# Nanobody design against the CheW-like domain of CheA

The target was the CheW-like domain of the chemotaxis protein CheA from Cereibacter sphaeroides. The site combined strands bearing hydrophobic and polar side chains with loops rich in glycine and charged residues.

Target sequence: VLDGMVVDVGGQTMVVPVSAIVETLRPRPADIHVLGSGDQVVAIRGSLVPIVDCGSIFGFRAPVRSYEESVLLLVETARQKLCALVVDTIHDQRQVVIKGLENGYGRIPGVAAATILGDGRIALIIAPEEAVDIGTS

Starting nanobody: EVQLVESGGGLVQPGRSLTLSCAASGFTVSNYYMGWYRQAPGKQRELVAAIVYTMTIYADSVKGRFTISRDNAKNSIYLQMNSLRPEDTALYYCARINPGIYGPPADYWGQGTQVTVSS

This is the structural model for those sequences.
Amino acid sequence: VLDGMVVDVGGQTMVVPVSAIVETLRPRPADIHVLGSGDQVVAIRGSLVPIVDCGSIFGFRAPVRSYEESVLLLVETARQKLCALVVDTIHDQRQVVIKGLENGYGRIPGVAAATILGDGRIALIIAPEEAVDIGTS
Amino acid sequence: EVQLVESGGGLVQPGRSLTLSCAASGFTVSNYYMGWYRQAPGKQRELVAAIVYTMTIYADSVKGRFTISRDNAKNSIYLQMNSLRPEDTALYYCARINPGIYGPPADYWGQGTQVTVSS
């Protein structure tokens, strides 16, 4: 059982472990910067934090072009690396059961497990450290 | 046009096995959440098993007895049902599952195939 933030990414129901979330925010366009490489960062309290678009890294949708209608989840890894995960909307926070799904067809990189929520919906539980590693190459 | 056509249902004795098949057309099954639901008389339709990309999920009542699988070349999914019990008696539906929080639980349903487990 874990506390999870239920979110939508590209029409997919996902869960982000609350223990990894520092804060949620809706970025202003002025806080978003595109580097020469095309990589995007968000300015948060004087720091430039890499943006990882969950829809893009999982292949659920094309990368967003504007974050005005998105939500950023500021997550911190065990190595104290900050990253902003892009999700489309936040629904609620609830306790979820983690099931070992290793007996299926295999793993999805960046996804820790899948679960059935109390209302019968299927949700994918994001592995924040792995998702950050995928998105920051 | 999206279609889901189930087959393989029937009358079987307790303890026996059945394999359900669902042939999909109008879309590629590996791009979507796919699964099996069942509805016993007087009860709500419930998720039995699902394939979510490369992962599988089972209802507790069937875990260890049922196995969902997918054949991408045939654009089909299957439900292997072992150790069948009378309480597994239901109309079984193939579904293209809505992965979102809003809207109906499935985008498309098959017509259903009856499984009856009795002596």
């Amino acid at each position: 059982v874990l506390d999870g933030m239920v979110v939508d990414v590209g029409g997919q129901t996902m869960v982000v472990p609350v223990s990894a979330i520092v804060e949620t925010l809706r970025p202003r366009p002025a806080d978003i910067h595109v580097l020469g490489s095309g990589d995007q960062v968000v300015a948060i309290r004087g720091s430039l934090v890499p943006i990882v678009d969950c829809g893009s890294i999982f292949g659920f949708r094309a990368p967003v072009r504007s974050y005005e209608e998105s939500v950023l989840l500021l997550v911190e890894t065990a190595r104290q690396k900050l990253c902003a995960l892009v999700v489309d909307t936040i629904h609620d926070q609830r306790q979820v059961v983690i099931k070992g799904l290793e007996n299926g067809y295999g793993r999805i990189p960046g996804v820790a497990a899948a679960t059935i929520l109390g209302d019968g919906r299927i949700a994918l539980i994001i592995a924040p450290e792995e998702a950050v590693d995928i998105g920051t190459s | 046009e999206v279609q889901l056509v189930e087959s393989g249902g029937g009358l079987v004795q307790p303890g026996r096995s059945l394999t359900l098949s669902c042939a999909a057309s109008g879309f590629t099954v590996s791009n979507y959440y796919m699964g099996w639901y069942r509805q016993a008389p007087g009860k709500q339709r419930e998720l039995v098993a699902a394939i979510v990309y490369t992962m599988t999920i089972y209802a507790d009542s069937v875990k260890g007895r049922f196995t969902i699988s997918r054949d991408n070349a045939k654009n089909s999914i299957y439900l292997q049902m072992n150790s069948l019990r009378p309480e597994d008696t239901a109309l079984y539906y193939c579904a293209r599952i809505n992965p979102g929080i809003y809207g109906p639980p499935a985008d498309y349903w098959g017509q259903g195939t009856q499984v009856t487990v009795s002596s």

Numbering is sequential along each chain and follows no antibody scheme. Initially, the binder's second complementarity-determining region (CDR2) lay against target loop residues G104, Y105 and I108 and strand residues A114, I116 and I122. CDR3 reached target Q12, T13, H91 and R121.

All structures and binding outcomes here were computed, and none was measured. Each step made one or more swaps in the current lead, the best design so far, and was compared with it.

## Step 1: I101M

I101M, in CDR3, was predicted to be advantageous and gave the new lead. Isoleucine had rested against target H91 and hydrogen-bonded through its backbone to target T13. Methionine kept both contacts and added packing with target V6 and T13, perhaps because its unbranched chain reached farther.

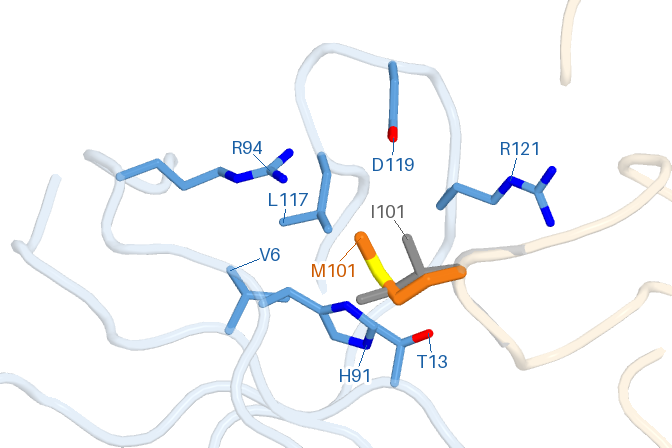
I101M, with the old side chain in gray, the new one in orange, and target residues including V6, T13 and H91 in blue. These views use one predicted model apiece and draw its polar contacts as dashes; the text goes by what most predictions agree on, which may be fewer bonds.

## Step 2: G100Y

Predicted affinity decreased sharply with G100Y, which was discarded. This CDR3 glycine had made backbone hydrogen bonds to target G11 and R121. The variant could not be placed reliably; a bulky ring may not fit so close to the target.

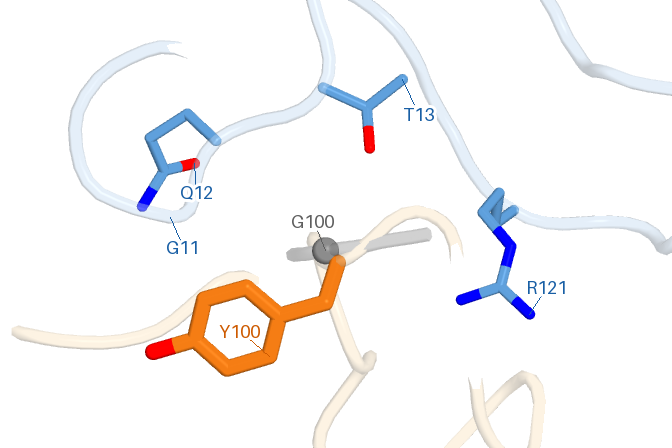
G100Y, shown with target G11, Q12, T13 and R121.

## Step 3: N98D

N98D, also in CDR3, was predicted to be very damaging and was dropped. Asparagine had only grazed target R121, whereas aspartate hydrogen-bonded to it through the backbone. Polar contacts appeared elsewhere, while binder Y33 and Y53 lost their packing against target I122 and F60, respectively. These mixed changes did not explain so large a drop.

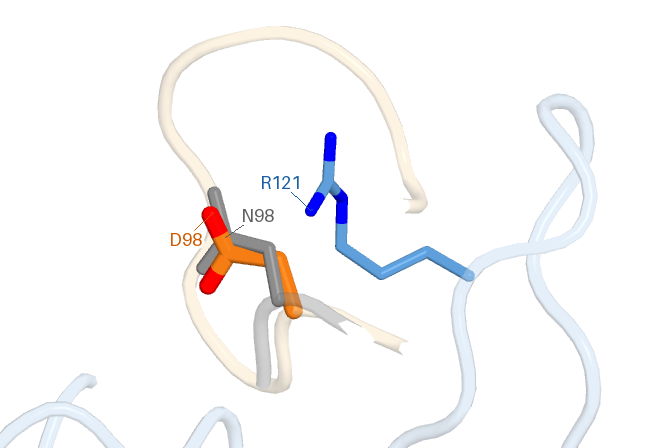
N98D, shown with target R121.

## Step 4: T54S/I57R/M101E

With T54S/I57R/M101E, predicted affinity decreased, and the current lead stayed. The binder adopted a different pose. In CDR2, S54 lost threonine's hold on target Y105 and G106, and position 57 moved from target A114, T115 and I116 to Y105 and I108. Binder E101 landed beside target E102, pairing negative charges. Charging two hydrophobic contact positions may have driven the shift.

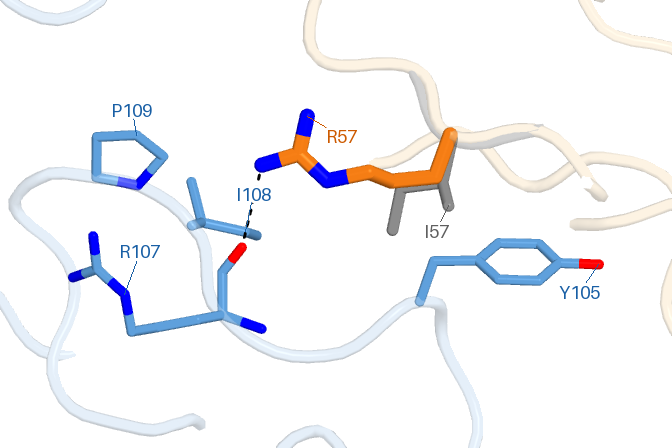
I57R with target Y105, R107 and I108, the old binder overlaid on the new pose.

## Step 5: T54Y/P99F/M101D

The combination T54Y/P99F/M101D was predicted to be severely damaging and was rejected. Binder T54 had contacted target Y105, while CDR3 residues P99 and M101 had both hydrogen-bonded to target T13. No dependable complex emerged, and the effects of the two rings and the charge could not be separated.

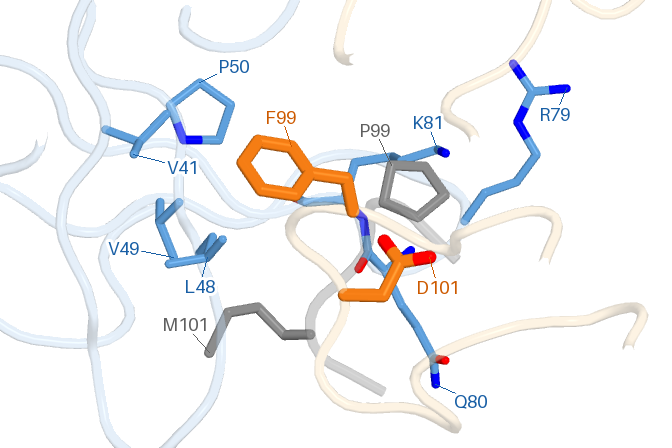
M101D and P99F with target V41, L48 and R79, the old binder overlaid on the new pose.

## Step 6: A50F

A50F greatly decreased predicted affinity, so alanine stayed. This CDR2 residue had only brushed target I122, but light contact need not mean spare room. Phenylalanine left the binding geometry uncertain, possibly through crowding.

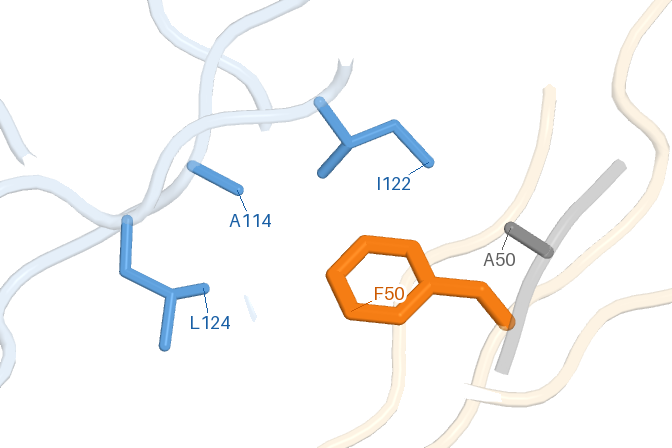
A50F, shown with target A114, I122 and L124.

## Step 7: Y53R/T56A/P99G

Y53R/T56A/P99G was predicted to be highly damaging and was set aside. In the lead, binder Y53 had leaned on target F60 and I108, binder T56 on target Y105, and binder P99 on target Q12. The variant had no convincing placement, perhaps because three packing surfaces changed at once.

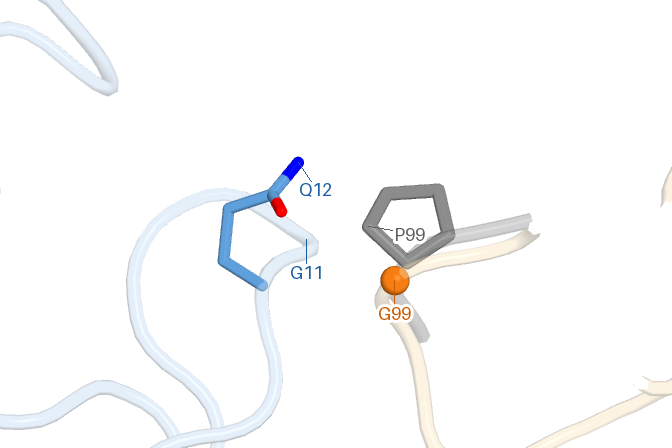
P99G, shown with target G11 and Q12.

## Step 8: T54G

T54G was predicted to be tolerated, with no clear gain, so the current lead stood. Threonine had packed against target Y105 and hydrogen-bonded to the backbone there and at target G106. Glycine bonded to G106 backbone to backbone, suggesting that this position could hold the loop without a side chain.

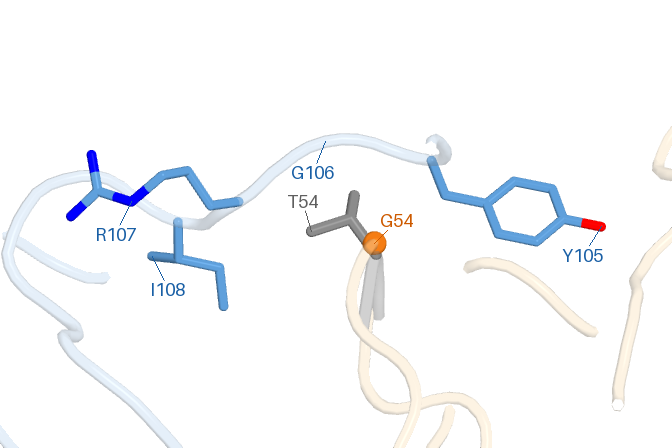
T54G, shown with target Y105, G106, R107 and I108.

## Step 9: T56I/M101I/Y102K

Predicted affinity decreased with T56I/M101I/Y102K, and none of the swaps was kept. Binder I56 retained a backbone bond to target E102 but lost threonine's additional bond, and binder I101 still reached target T13 and H91. Lysine at CDR3 position 102 gave up tyrosine's packing and hydrogen bond with target H91, a plausible cost that was not tested alone.

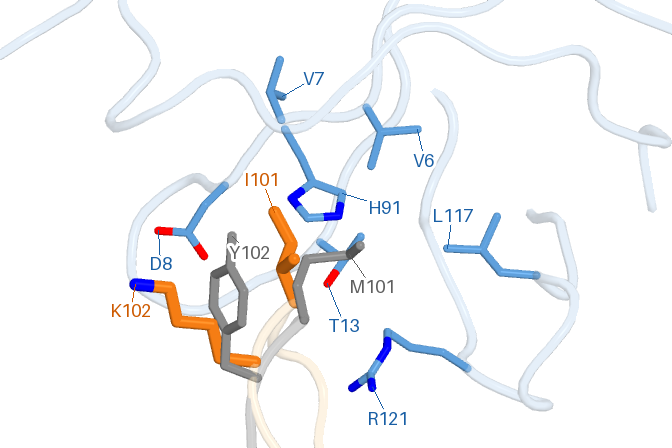
M101I and Y102K, shown with target V6, T13, H91 and R121.

## Step 10: M55W

M55W, in CDR2, was predicted to be strongly damaging and went no further. Methionine had nestled among target I108, V111 and A114. Tryptophan yielded no trustworthy complex; its rigid double ring was probably too large for this hydrophobic patch.

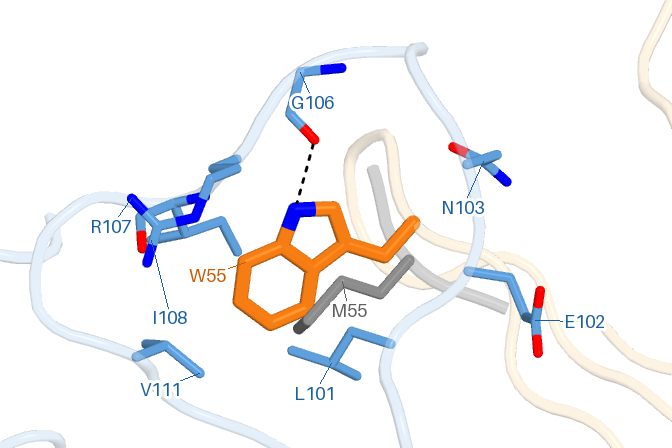
M55W, shown with target L101, R107, I108 and V111.

## Step 11: P105E

A large decrease in predicted affinity ruled out P105E. The CDR3 proline had scarcely met target R121, and although glutamate could in principle pair with arginine, the variant's position was unresolved. Proline may have been needed to shape the loop.

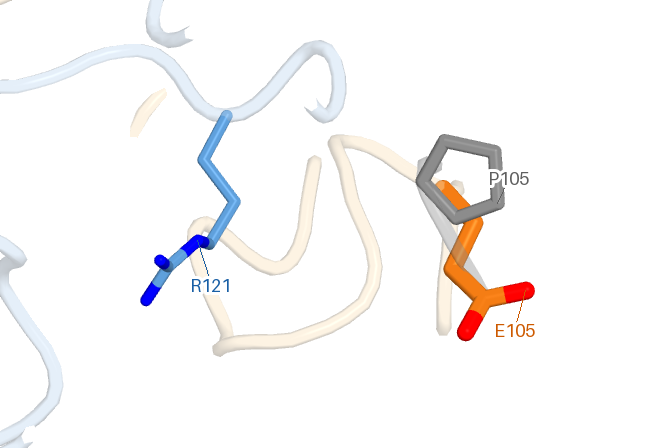
P105E, shown with target R121.

## Step 12: T54G/T56L/P104S

T54G/T56L/P104S increased predicted affinity, and all three swaps joined I101M in the lead. Binder G54 hydrogen-bonded to the backbones of target Y105 and G106. Binder L56 kept the backbone bond to target E102 and covered target G104 as well as Y105. In CDR3, S104 made as little contact with target R121 as proline had. Binder framework residue Y37 also gained packing and a hydrogen bond with target G120. This step alone could not assign the credit.

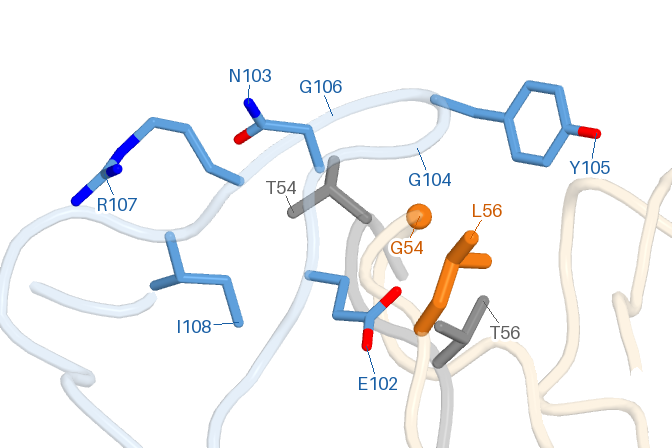
T56L and T54G, shown with the target loop from E102 to I108.

## Step 13: M101I

The reversion M101I left predicted affinity about unchanged, and methionine remained. Isoleucine lost packing with target V6 and T13, kept target H91, and added a backbone bond to target R121. Methionine's earlier advantage therefore seemed to depend on the rest of the binder.

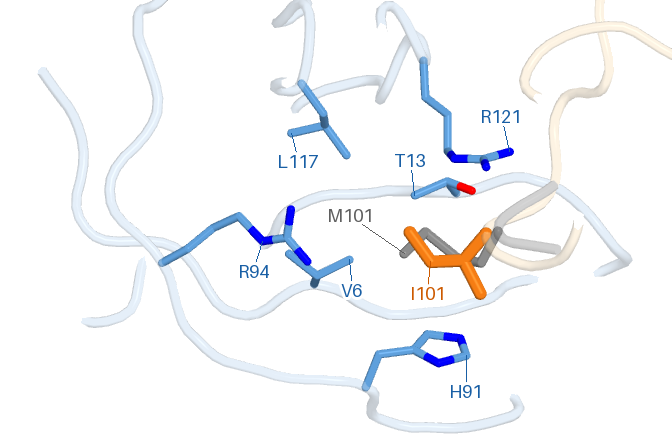
M101I, shown with target V6, T13, H91 and R121.

## Step 14: L56T

Restoring threonine with L56T was predicted to be damaging, so leucine stayed. The backbone bond to target E102 survived, but packing against target G104 and Y105 disappeared, and binder Y37 let go of target G120. This single swap supported a role for leucine in the gain at step 12, probably through better nonpolar coverage of the loop.

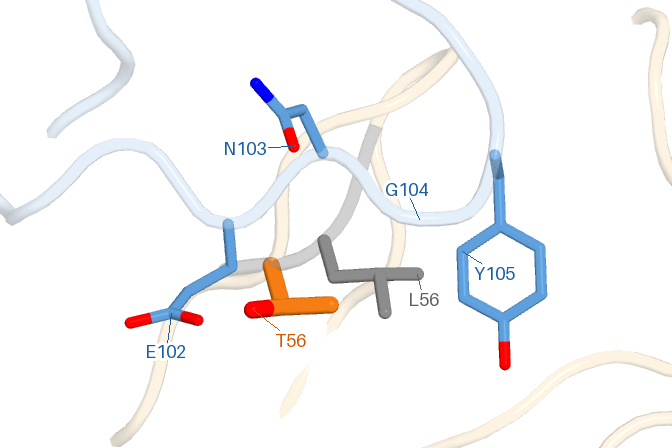
L56T, shown with target E102, N103, G104 and Y105.

## Step 15: P99G

On its own, P99G slightly decreased predicted affinity and was not adopted. Glycine preserved the backbone bonds to target T13 but traded packing against target Q12 for a hydrogen bond. Added flexibility may have contributed. The small penalty suggested that this swap alone did not account for step 7.

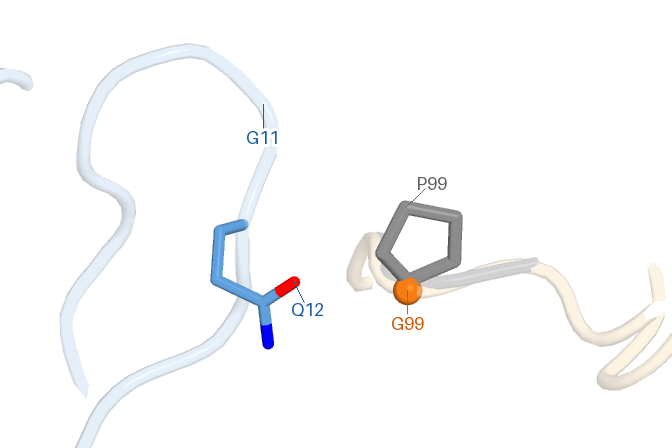
P99G, shown with target G11 and Q12.

## Step 16: I51M/V52D/G103D

I51M/V52D/G103D was predicted to be very damaging, leaving the current lead in place. In CDR2, I51 had touched target Y105, and V52 had sat against target I122 and L124. The backbone of CDR3 residue G103 had bonded to target R121. No reliable arrangement was found. Burying aspartate against hydrophobic strands was a likely cause, though not an isolated one.

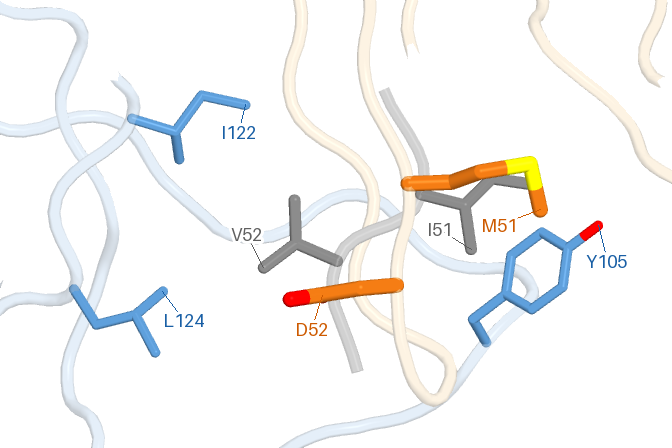
I51M and V52D, shown with target Y105, I122 and L124.

## Step 17: Y53H

Y53H was predicted to be slightly advantageous and entered the lead. Histidine's smaller ring lay against target F60 and I108, as tyrosine's had, and binder P105 gained contact with target D119. The unchanged partners at position 53 left the gain largely unexplained.

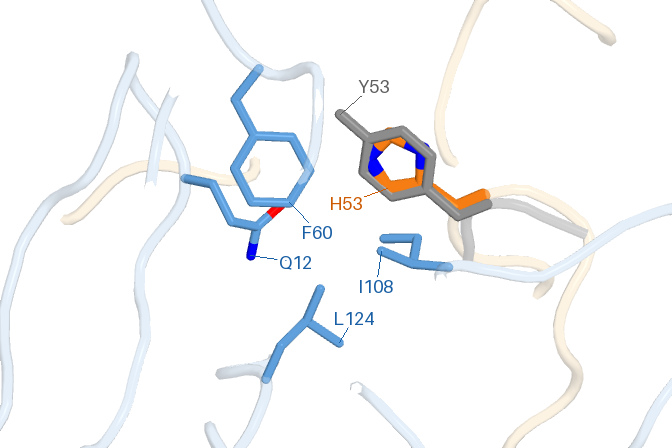
Y53H, shown with target Q12, F60, I108 and L124.

## The resulting design

The best design carried Y53H/T54G/T56L/I101M/P104S. Its predicted affinity was far higher than the starting nanobody's, with moderate confidence in the modelled interface.

Final sequence: EVQLVESGGGLVQPGRSLTLSCAASGFTVSNYYMGWYRQAPGKQRELVAAIVHGMLIYADSVKGRFTISRDNAKNSIYLQMNSLRPEDTALYYCARINPGMYGSPADYWGQGTQVTVSS

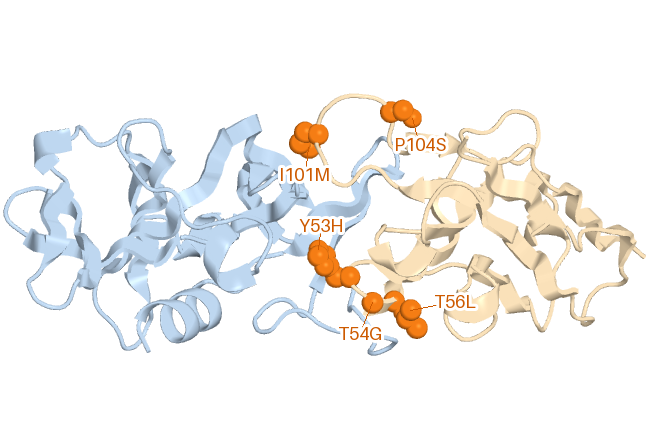
The final complex, with the target in pale blue, the binder in pale orange, and side chains that differ from the start as orange spheres.

## What this target wants from a binder

The predictions favor a largely hydrophobic CDR2. That means a ring at 53 against target F60 and I108, glycine or threonine at 54 for backbone pairing with the target loop, flexible methionine at 55, and leucine at 56 over target G104 and Y105. Binder V52, I57 and framework L47 cover the patch around target I116 and I122, while binder D60 and K63 form salt bridges with target K99 and E102.

In CDR3, they favor backbone hydrogen bonds to target G11, T13 and R121, with proline at 99 and glycine at 100. Methionine or isoleucine at 101 and tyrosine at 102 supply the packing against target H91.

They disfavor large aromatic side chains at binder positions 50, 55 and 100, and acidic ones at 98 and 105, despite the nearby target arginine. Charges at binder positions 52, 53, 57 and 101 to 103 also warrant caution, although these were tried only alongside other swaps.